Designing a nanobody against a RelE/ParE family toxin

The surface this nanobody covers is mostly helical, with hydrophobic side chains lying among polar and acidic ones. It belongs to a RelE/ParE family toxin from a type II toxin-antitoxin system. All structures and binding outcomes here are computed predictions, not measurements.

Target sequence: MAELNFHPSIYQEVQEAYSWYEQQAAGLGEVFIGELEAACESIRSLPETWPKFGKRTRRFLLTKFPYAVVYTPSTSTCHVVAVELNRFAVASKPGSFPRDQVD

Starting binder: QLQLVETGGGLVKPGGSLRLSCVVSGFVVAWRRMAWVRQAPGKELEWVSDINPLTGKTYYADSVKGRFTISTDNAKNTLYLQMSSLKPEDTAVYYCARESSGGGGGLDYWGQGTQVTVSS

Predicted complex (target, then binder):
């Protein structure tokens, strides 16, 4: 199974999403975290299986929440570069092109 | 394969300090409630402290309040217990553990523990 390494900004972004969902309904943030954990486990287990998103990234879409896990697979470590709202990928997440970045 | 590995234990004089570390692999510490529990020789397990990193809420047993601080370093996927003003009564094997997600308050994964001995 691959290891996951997270871009540092993801921790605060997930914490903020959790808080927002808890404000909508008690326990909804816990459901969000549970689905996010399951997504990460799927990526660890089968890092090369999920749809390509950019030239070097793949994207795992959550089913009950409009979020995606965007990552760069590698032989032993996958680099998670974003956990982001799918509907707002154009509006709110880094619009920088990962295509020209060297990881 | 989940792994929790405690380090930082040892022999220390009363009034001294230690920082215990628990390095985690296989899950994200930042998204789970985590606990420190201890077992002194001949005694039952004692719940020492816990943290929910998503909310920042912490708990401390009365016996350690004001002396111990629980924290996480999310980038290192590591849980800490900073212990100060140590007493002989703090002598125990200290375990880090993950709380189960079912809401029952149980601990589903444990480290192997690290020995802390407080003695003159």
């Amino acid at each position: 199974m691959a290891e996951l390494n997270f871009h540092p900004s993801i921790y605060q972004e997930v914490q903020e999403a959790y808080s927002w969902y808890e404000q909508q309904a008690a326990g909804l943030g816990e459901v969000f975290i549970g689905e996010l954990e399951a997504a990460c486990e799927s990526i660890r287990s089968l890092p090369e299986t999920w749809p390509k998103f950019g030239k070097r990234t793949r994207r795992f879409l959550l089913t009950k929440f409009p979020y995606a896990v965007v990552y760069t697979p590698s032989t032993s470590t996958c680099h998670v570069v974003a956990v982001e709202l799918n509907r707002f990928a154009v509006a709110s997440k880094p619009g920088s092109f990962p295509r020209d970045q060297v990881d | 394969q989940l792994q929790l590995v405690e380090t930082g234990g040892g022999l220390v004089k009363p009034g001294g300090s230690l920082r215990l570390s628990c390095v985690v692999s296989g899950f994200v510490v930042a998204w789970r409630r985590m606990a420190w529990v201890r077992q002194a020789p001949g005694k039952e397990l004692e719940w020492v402290s816990d943290i929910n990193p998503l909310t920042g809420k912490t708990y401390y047993a009365d016996s350690v309040k004001g002396r111990f601080t629980i924290s996480t370093d999310n980038a290192k996927n590591t849980l800490y217990l900073q212990m100060s003003s140590l007493k002989p009564e703090d002598t125990a094997v200290y375990y880090c553990a993950r709380e189960s997600s079912g809401g029952g308050g149980g601990l589903d994964y444990w480290g192997q523990g690290t020995q802390v001995t407080v003695s003159s």

Numbering runs sequentially along each chain, with no antibody scheme, and mutations are always in the binder. At the start, CDR1 sets V28 against target F6, A30 against target Y11, and W31 among target F6, V14, I33, L36, E37 and C40. Its R32 and R33 form salt bridges with target E37 and E30, respectively. In CDR2, L54 lies against target Y18 and I33 and has a backbone hydrogen bond to target Q15. Framework N74 meets target Y11.

1. Problem: Are R to L at position 33, N to G at position 52 and P to Y at position 53 predicted to enhance binding? Solution: No, they sharply reduce predicted binding, so the starting design stays. Leucine cannot reproduce the salt bridge to target E30, while binder N52 and P53 only graze target Y18 and Q15 beforehand. The candidate has no reliable modelled placement, and no single mutation can be blamed.

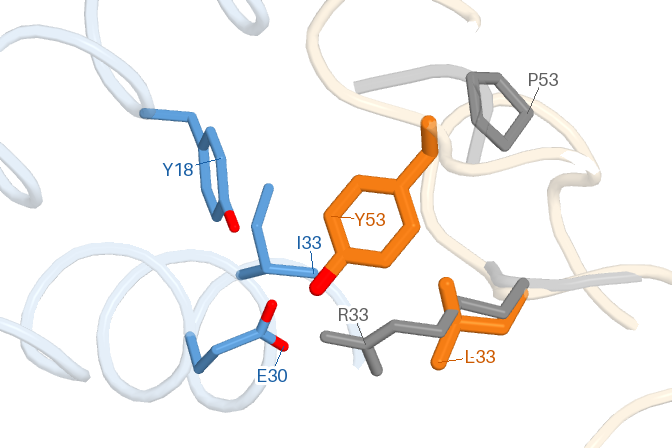
R to L at position 33 and P to Y at position 53 are laid onto the earlier pose, with old side chains gray, new ones orange, and target Y18, E30 and I33 blue. Throughout, dashed lines are the polar contacts of just the one model drawn; the description keeps to bonds found in a majority of the models.

2. Problem: True or false: N to W at position 52 and L to N at position 54 change predicted binding very little. Solution: False; predicted binding deteriorates greatly, and no dependable pose emerges. Polar asparagine may be a poor substitute for leucine against target Y18 and I33, and tryptophan may crowd a spot where binder N52 just brushes that tyrosine.

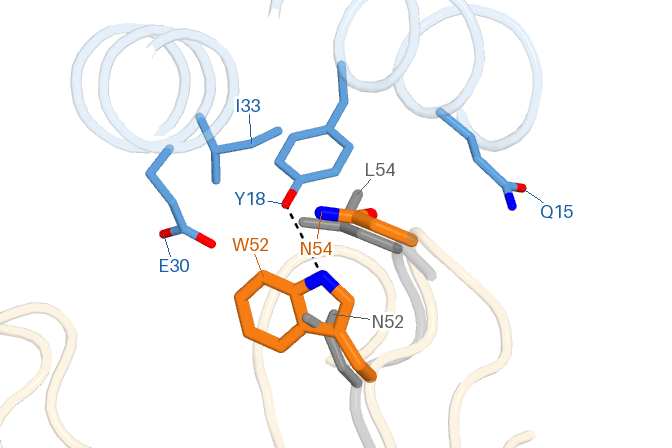
N to W at position 52 and L to N at position 54 appear with target Q15, Y18, E30 and I33.

3. Problem: Do T to K at position 55 and S to L at position 101 leave predicted binding intact? Solution: Yes, and they improve the prediction, so both are carried forward. K55 rests against target Y18, which threonine hardly reaches. In CDR3, L101 meets target I33, whereas serine has no stable partner. Binder L54 adds packing with target V14 and Q15, and binder G102 gains a backbone hydrogen bond to target E30. Covering more nonpolar surface probably helps, though the credit cannot be divided.

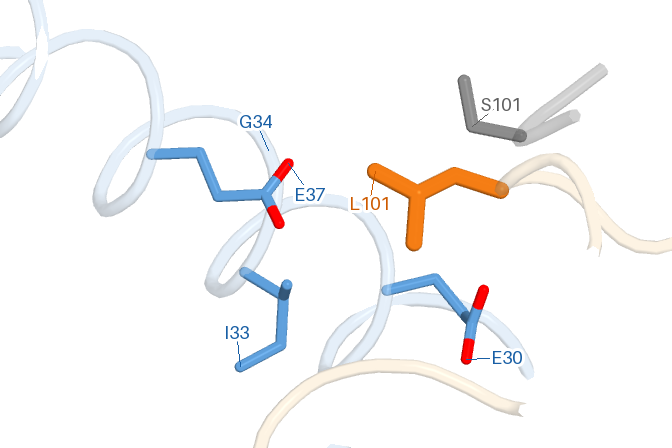
S to L at position 101 is shown with target E30, I33, G34 and E37.

4. Problem: Compare W to E at position 31 with the best design so far: which is predicted to bind more tightly? Solution: The best design so far, by a wide margin. The candidate cannot be placed with confidence. Tryptophan fills a largely hydrophobic patch around target F6, V14, I33 and L36, where glutamate would probably bury a charge and leave space empty.

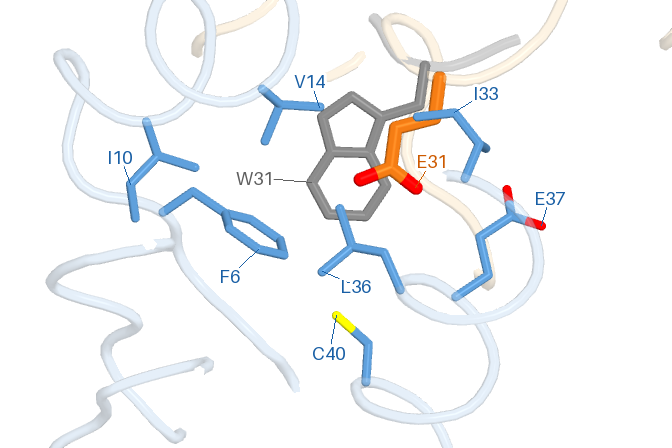
W to E at position 31 is laid onto the earlier pose beside target F6, V14, I33 and L36.

5. Problem: Does F to K at position 27 enhance predicted binding? Solution: No, it greatly reduces predicted binding and leaves the pose uncertain. Binder F27 only skims target E37, so its contacts do not explain the loss. The ring may instead support the shape of CDR1.

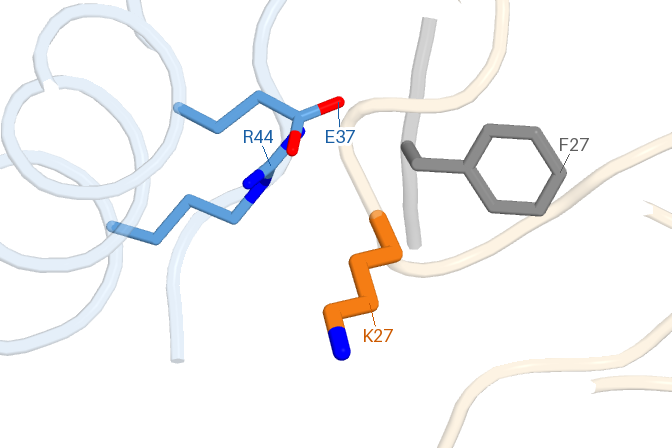
F to K at position 27 is laid onto the earlier pose with target E37 and R44.

6. Problem: True or false: W to F at position 31, T to I at position 58 and S to A at position 100 make little difference to predicted binding. Solution: False; predicted binding deteriorates. Binder F31 keeps target F6, V14, I33 and L36 and adds Y11, but loses E37 and C40. Binder positions 58 and 100 have no lasting contact before or after. The smaller ring may fill the patch less completely, although its effect is not isolated.

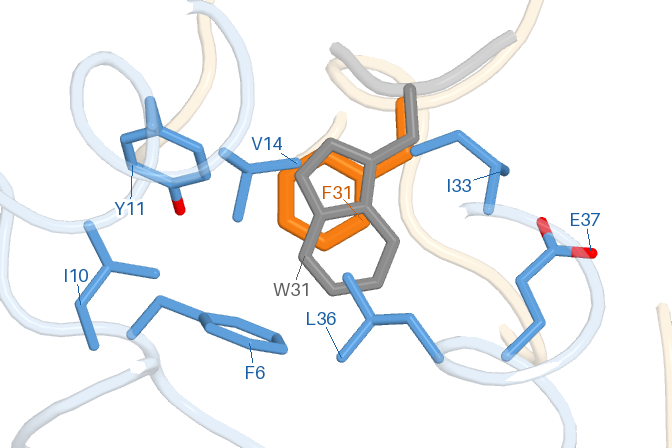
W to F at position 31 appears among target F6, Y11, V14, I33 and L36.

7. Problem: Do W to Y at position 31, N to I at position 52 and L to Q at position 54 leave predicted binding intact? Solution: No, they severely impair it in the model, which finds no trustworthy pose. Binder W31 and L54 both cover target V14 and I33, and a hydroxyl and an amide may suit that greasy surface poorly. The share of position 52, previously a marginal contact, is unknown.

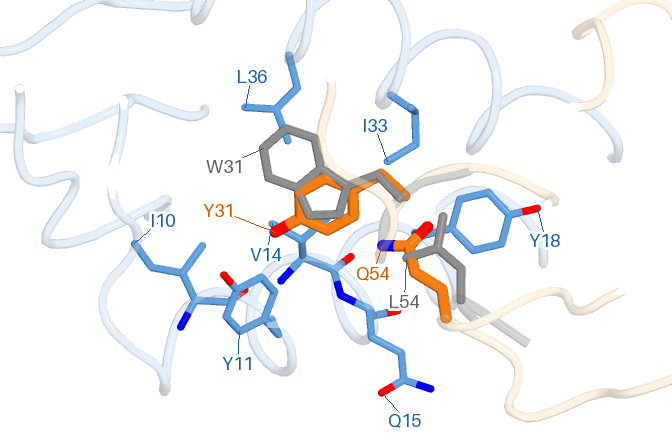
W to Y at position 31 and L to Q at position 54 are laid onto the earlier pose near target V14, Y18 and I33.

8. Problem: Which is expected to bind more tightly, the best design so far or a candidate with R to H at position 32, L to R at position 54 and G to P at position 102? Solution: The best design so far, by a long way. The candidate's placement is unresolved, but each mutation has a plausible cost. Mostly neutral histidine is a poor salt bridge partner for target E37, arginine brings charge toward target I33, and proline may disturb the backbone hydrogen bond to target E30.

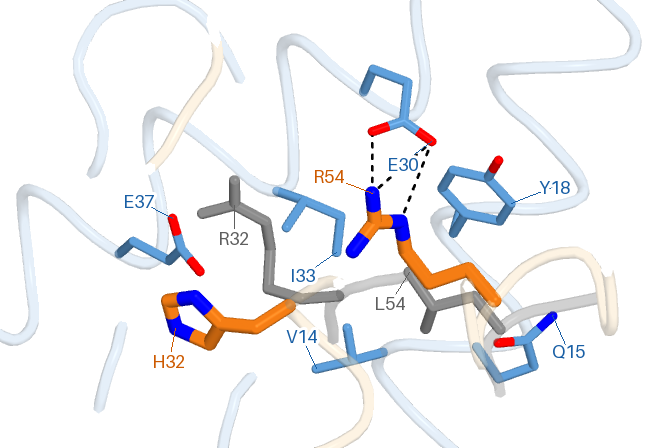
R to H at position 32 and L to R at position 54 appear with target Y18, I33 and E37.

9. Problem: Do T to I at position 58, G to Y at position 102 and G to S at position 104 enhance predicted binding? Solution: Yes, predicted binding improves, and all are carried forward. Y102 trades glycine's backbone hydrogen bond to target E30 for packing against target E30 and V31, while binder L54 loses target V14. Positions 58 and 104 still lack steady contacts. The broad aromatic ring is a plausible source of the gain, but the accompanying mutations could act through loop shape.

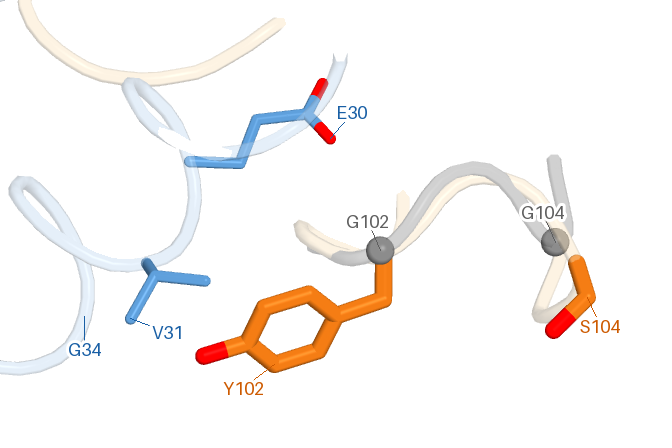
G to Y at position 102 and G to S at position 104 appear with target E30, V31 and G34.

10. Problem: True or false: Y to R at position 102 changes predicted binding very little. Solution: False; predicted binding weakens. Arginine might seem a natural partner for target E30, yet it holds no stable contact. Tyrosine's packing with target E30 and V31 disappears, as does that of binder L101 with target I33, suggesting that the ring also steadies its neighbour.

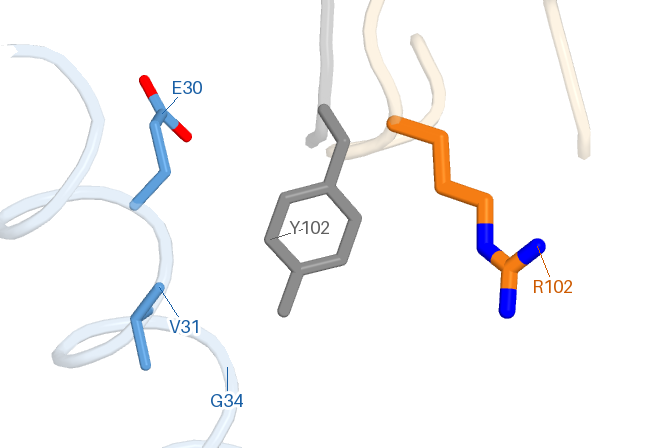
Y to R at position 102 is shown with target E30, V31 and G34.

11. Problem: Does E to H at position 99 leave predicted binding intact? Solution: Yes, and it improves the prediction, so H99 is kept. Neither residue at this CDR3 position engages the target steadily, and binder R33 loses its salt bridge to target E30, so contacts do not account for the gain. Removing a negative charge may help against a site bearing acidic residues.

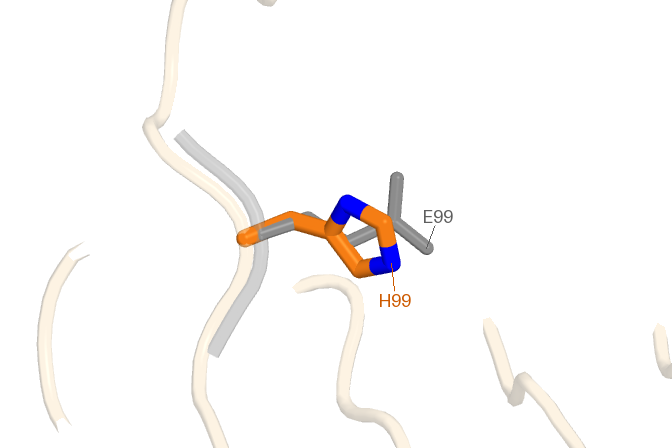
E to H at position 99 is shown with no target residue close enough to draw.

12. Problem: Compare L to H at position 54 with the best design so far: which is modelled to bind more tightly? Solution: The best design so far, by a large margin. Histidine still lies against target Y18 and I33 but loses both packing and the backbone hydrogen bond with target Q15. Binder K55 also leaves target Y18. A flat, polar ring apparently fits here less well than branched, nonpolar leucine.

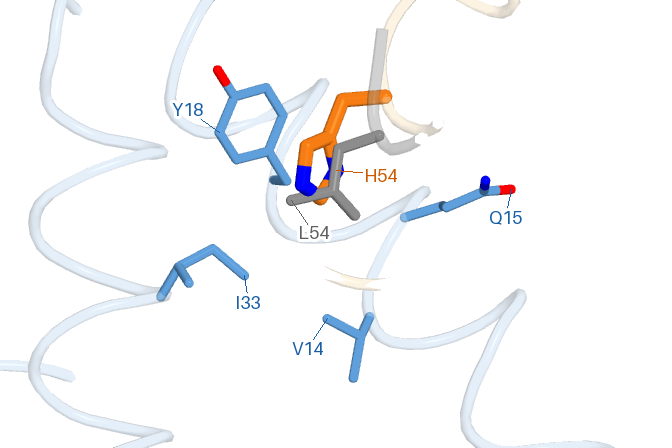
L to H at position 54 appears with target V14, Q15, Y18 and I33.

13. Problem: Do G to L at position 26, L to P at position 54 and Y to W at position 102 enhance predicted binding? Solution: No, predicted binding falls steeply. Proline, compact and lacking a backbone NH, keeps target Y18 but loses Q15 and I33. Binder W102 keeps target V31 without E30, and binder L26 merely brushes target M1 as well as the R44 that glycine grazes. Thinner packing in both CDR2 and CDR3 may be responsible.

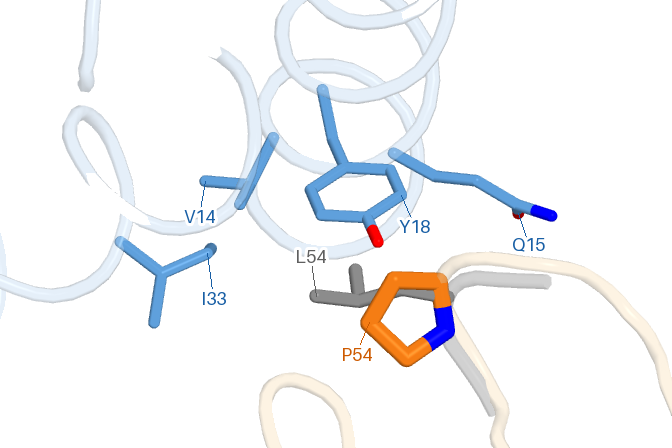
L to P at position 54 is shown with target V14, Q15, Y18 and I33.

14. Problem: True or false: L to V at position 54 and Y to W at position 102 hardly change predicted binding. Solution: False; predicted binding is far worse. Valine retains only target Y18, giving up Q15 and I33, and tryptophan keeps neither target E30 nor V31. Both mutations preserve chemical class, so reach and shape probably matter too, though their effects cannot be separated.

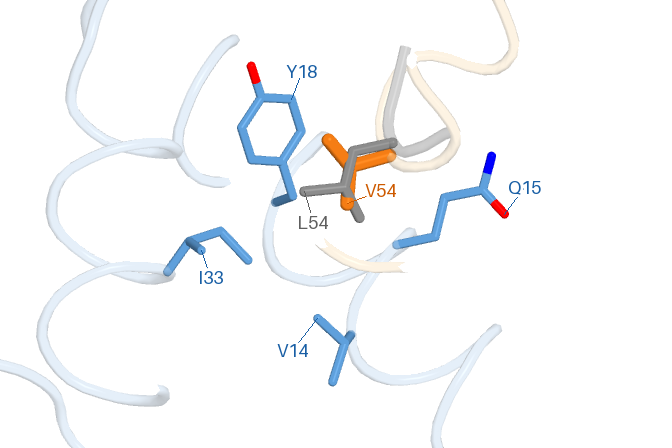
L to V at position 54 appears with target V14, Q15, Y18 and I33.

15. Problem: Does L to Y at position 101 leave predicted binding intact? Solution: No, it badly impairs predicted binding. In the best design so far, leucine sits against target E30 and I33. Tyrosine instead meets target G34 and E37, forming a hydrogen bond to the latter. The new bond seemingly cannot repay the loss of leucine's nonpolar fit.

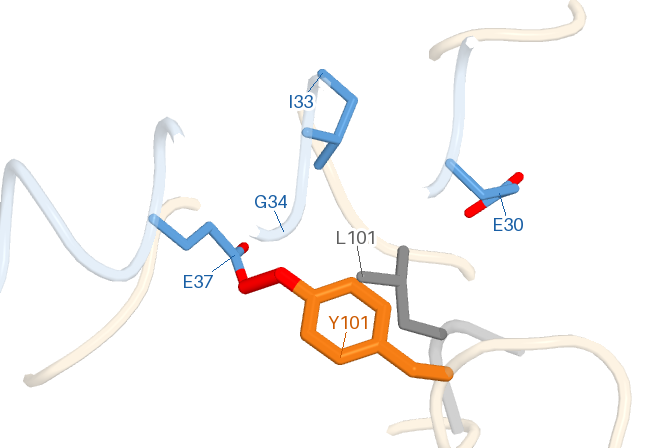
L to Y at position 101 is shown with target E30, I33, G34 and E37.

16. Problem: Which is predicted to bind more tightly, a candidate with W to L at position 31 and P to Y at position 53, or the best design so far? Solution: The best design so far, and by a lot. No convincing pose is found for the candidate. Leucine may be too small for tryptophan's patch around target F6 and L36, and replacing proline may reshape CDR2, where P53 now has a backbone hydrogen bond to target Q15.

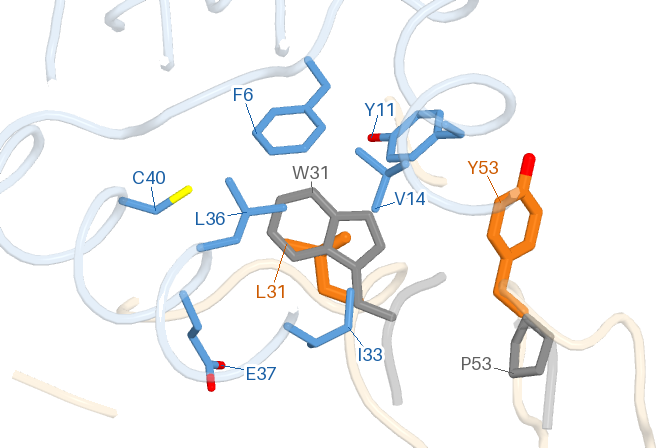
W to L at position 31 and P to Y at position 53 appear with target F6, Y11, V14 and L36.

17. Problem: Do G to N at position 26 and L to E at position 54 enhance predicted binding? Solution: No, they greatly reduce predicted binding. Binder N26, like glycine, scarcely reaches target R44. Glutamate meets target Y18 and S19, abandoning Q15 and I33, and the pose shifts. Binder V28 gains target Y11, binder A30 swaps that residue for a backbone hydrogen bond to target Q15, binder W31 exchanges target C40 for I10, and binder K55 loses target Y18. The charge may be avoiding the hydrophobic surface, displacing the binder.

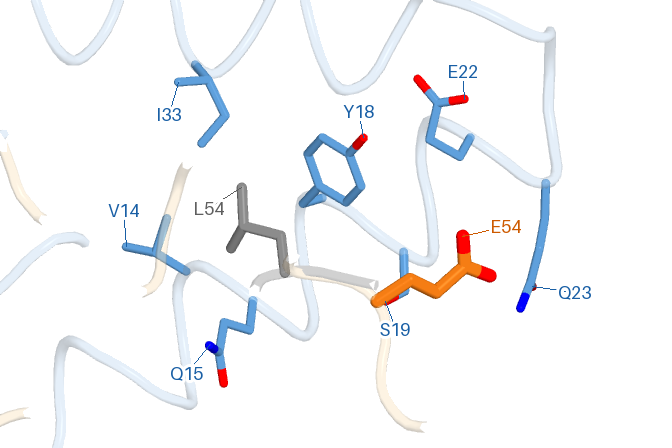
L to E at position 54 is shown with target Q15, Y18, S19 and I33.

18. Problem: True or false: P to R at position 53, L to T at position 54 and Y to N at position 102 change predicted binding very little. Solution: False; predicted binding deteriorates sharply. Arginine preserves the backbone hydrogen bond to target Q15, but threonine loses target Q15 and I33, keeping only Y18. Asparagine replaces tyrosine's packing with a backbone hydrogen bond to target E30. Although binder V28 gains target Y11, the smaller polar residues at 54 and 102 probably cover too little surface.

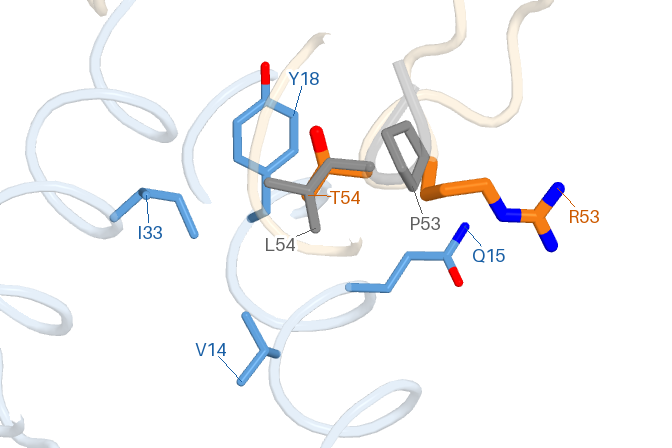
P to R at position 53 and L to T at position 54 appear with target V14, Q15, Y18 and I33.

The best design overall is candidate 11, which carries K55, I58, H99, L101, Y102 and S104. It is predicted to bind far better than the start, with a confidently modelled interface.

Final binder: QLQLVETGGGLVKPGGSLRLSCVVSGFVVAWRRMAWVRQAPGKELEWVSDINPLKGKIYYADSVKGRFTISTDNAKNTLYLQMSSLKPEDTAVYYCARHSLYGSGGLDYWGQGTQVTVSS

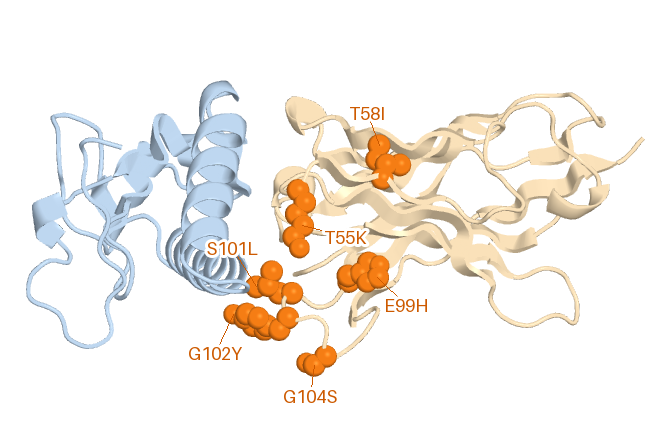
The final complex has the target in pale blue, the binder in pale orange, and side chains that differ from the start as orange spheres.

The predictions favor well-fitted hydrophobic side chains around target I33: a large tryptophan at binder position 31, reaching target F6, V14, L36 and C40; leucine at 54, against target Q15 and Y18; and leucine at 101. They also favor tyrosine at 102 over target E30 and V31. Around this core, binder V28 covers target F6, binder A30 and N74 meet target Y11, and binder K55 lies against target Y18. Binder R32 pairs with target E37, while binder P53 and L54 make backbone hydrogen bonds to target Q15. Keeping F27 and using histidine rather than glutamate at 99 are favored despite little direct contact.

The predictions argue against glutamate at 31, lysine at 27, tyrosine at 101, arginine at 102 and histidine at 54, each unfavorable on its own. Every candidate that replaces W31 or L54 is predicted to bind worse, even with another hydrophobic residue there, although most of those candidates carry other mutations too.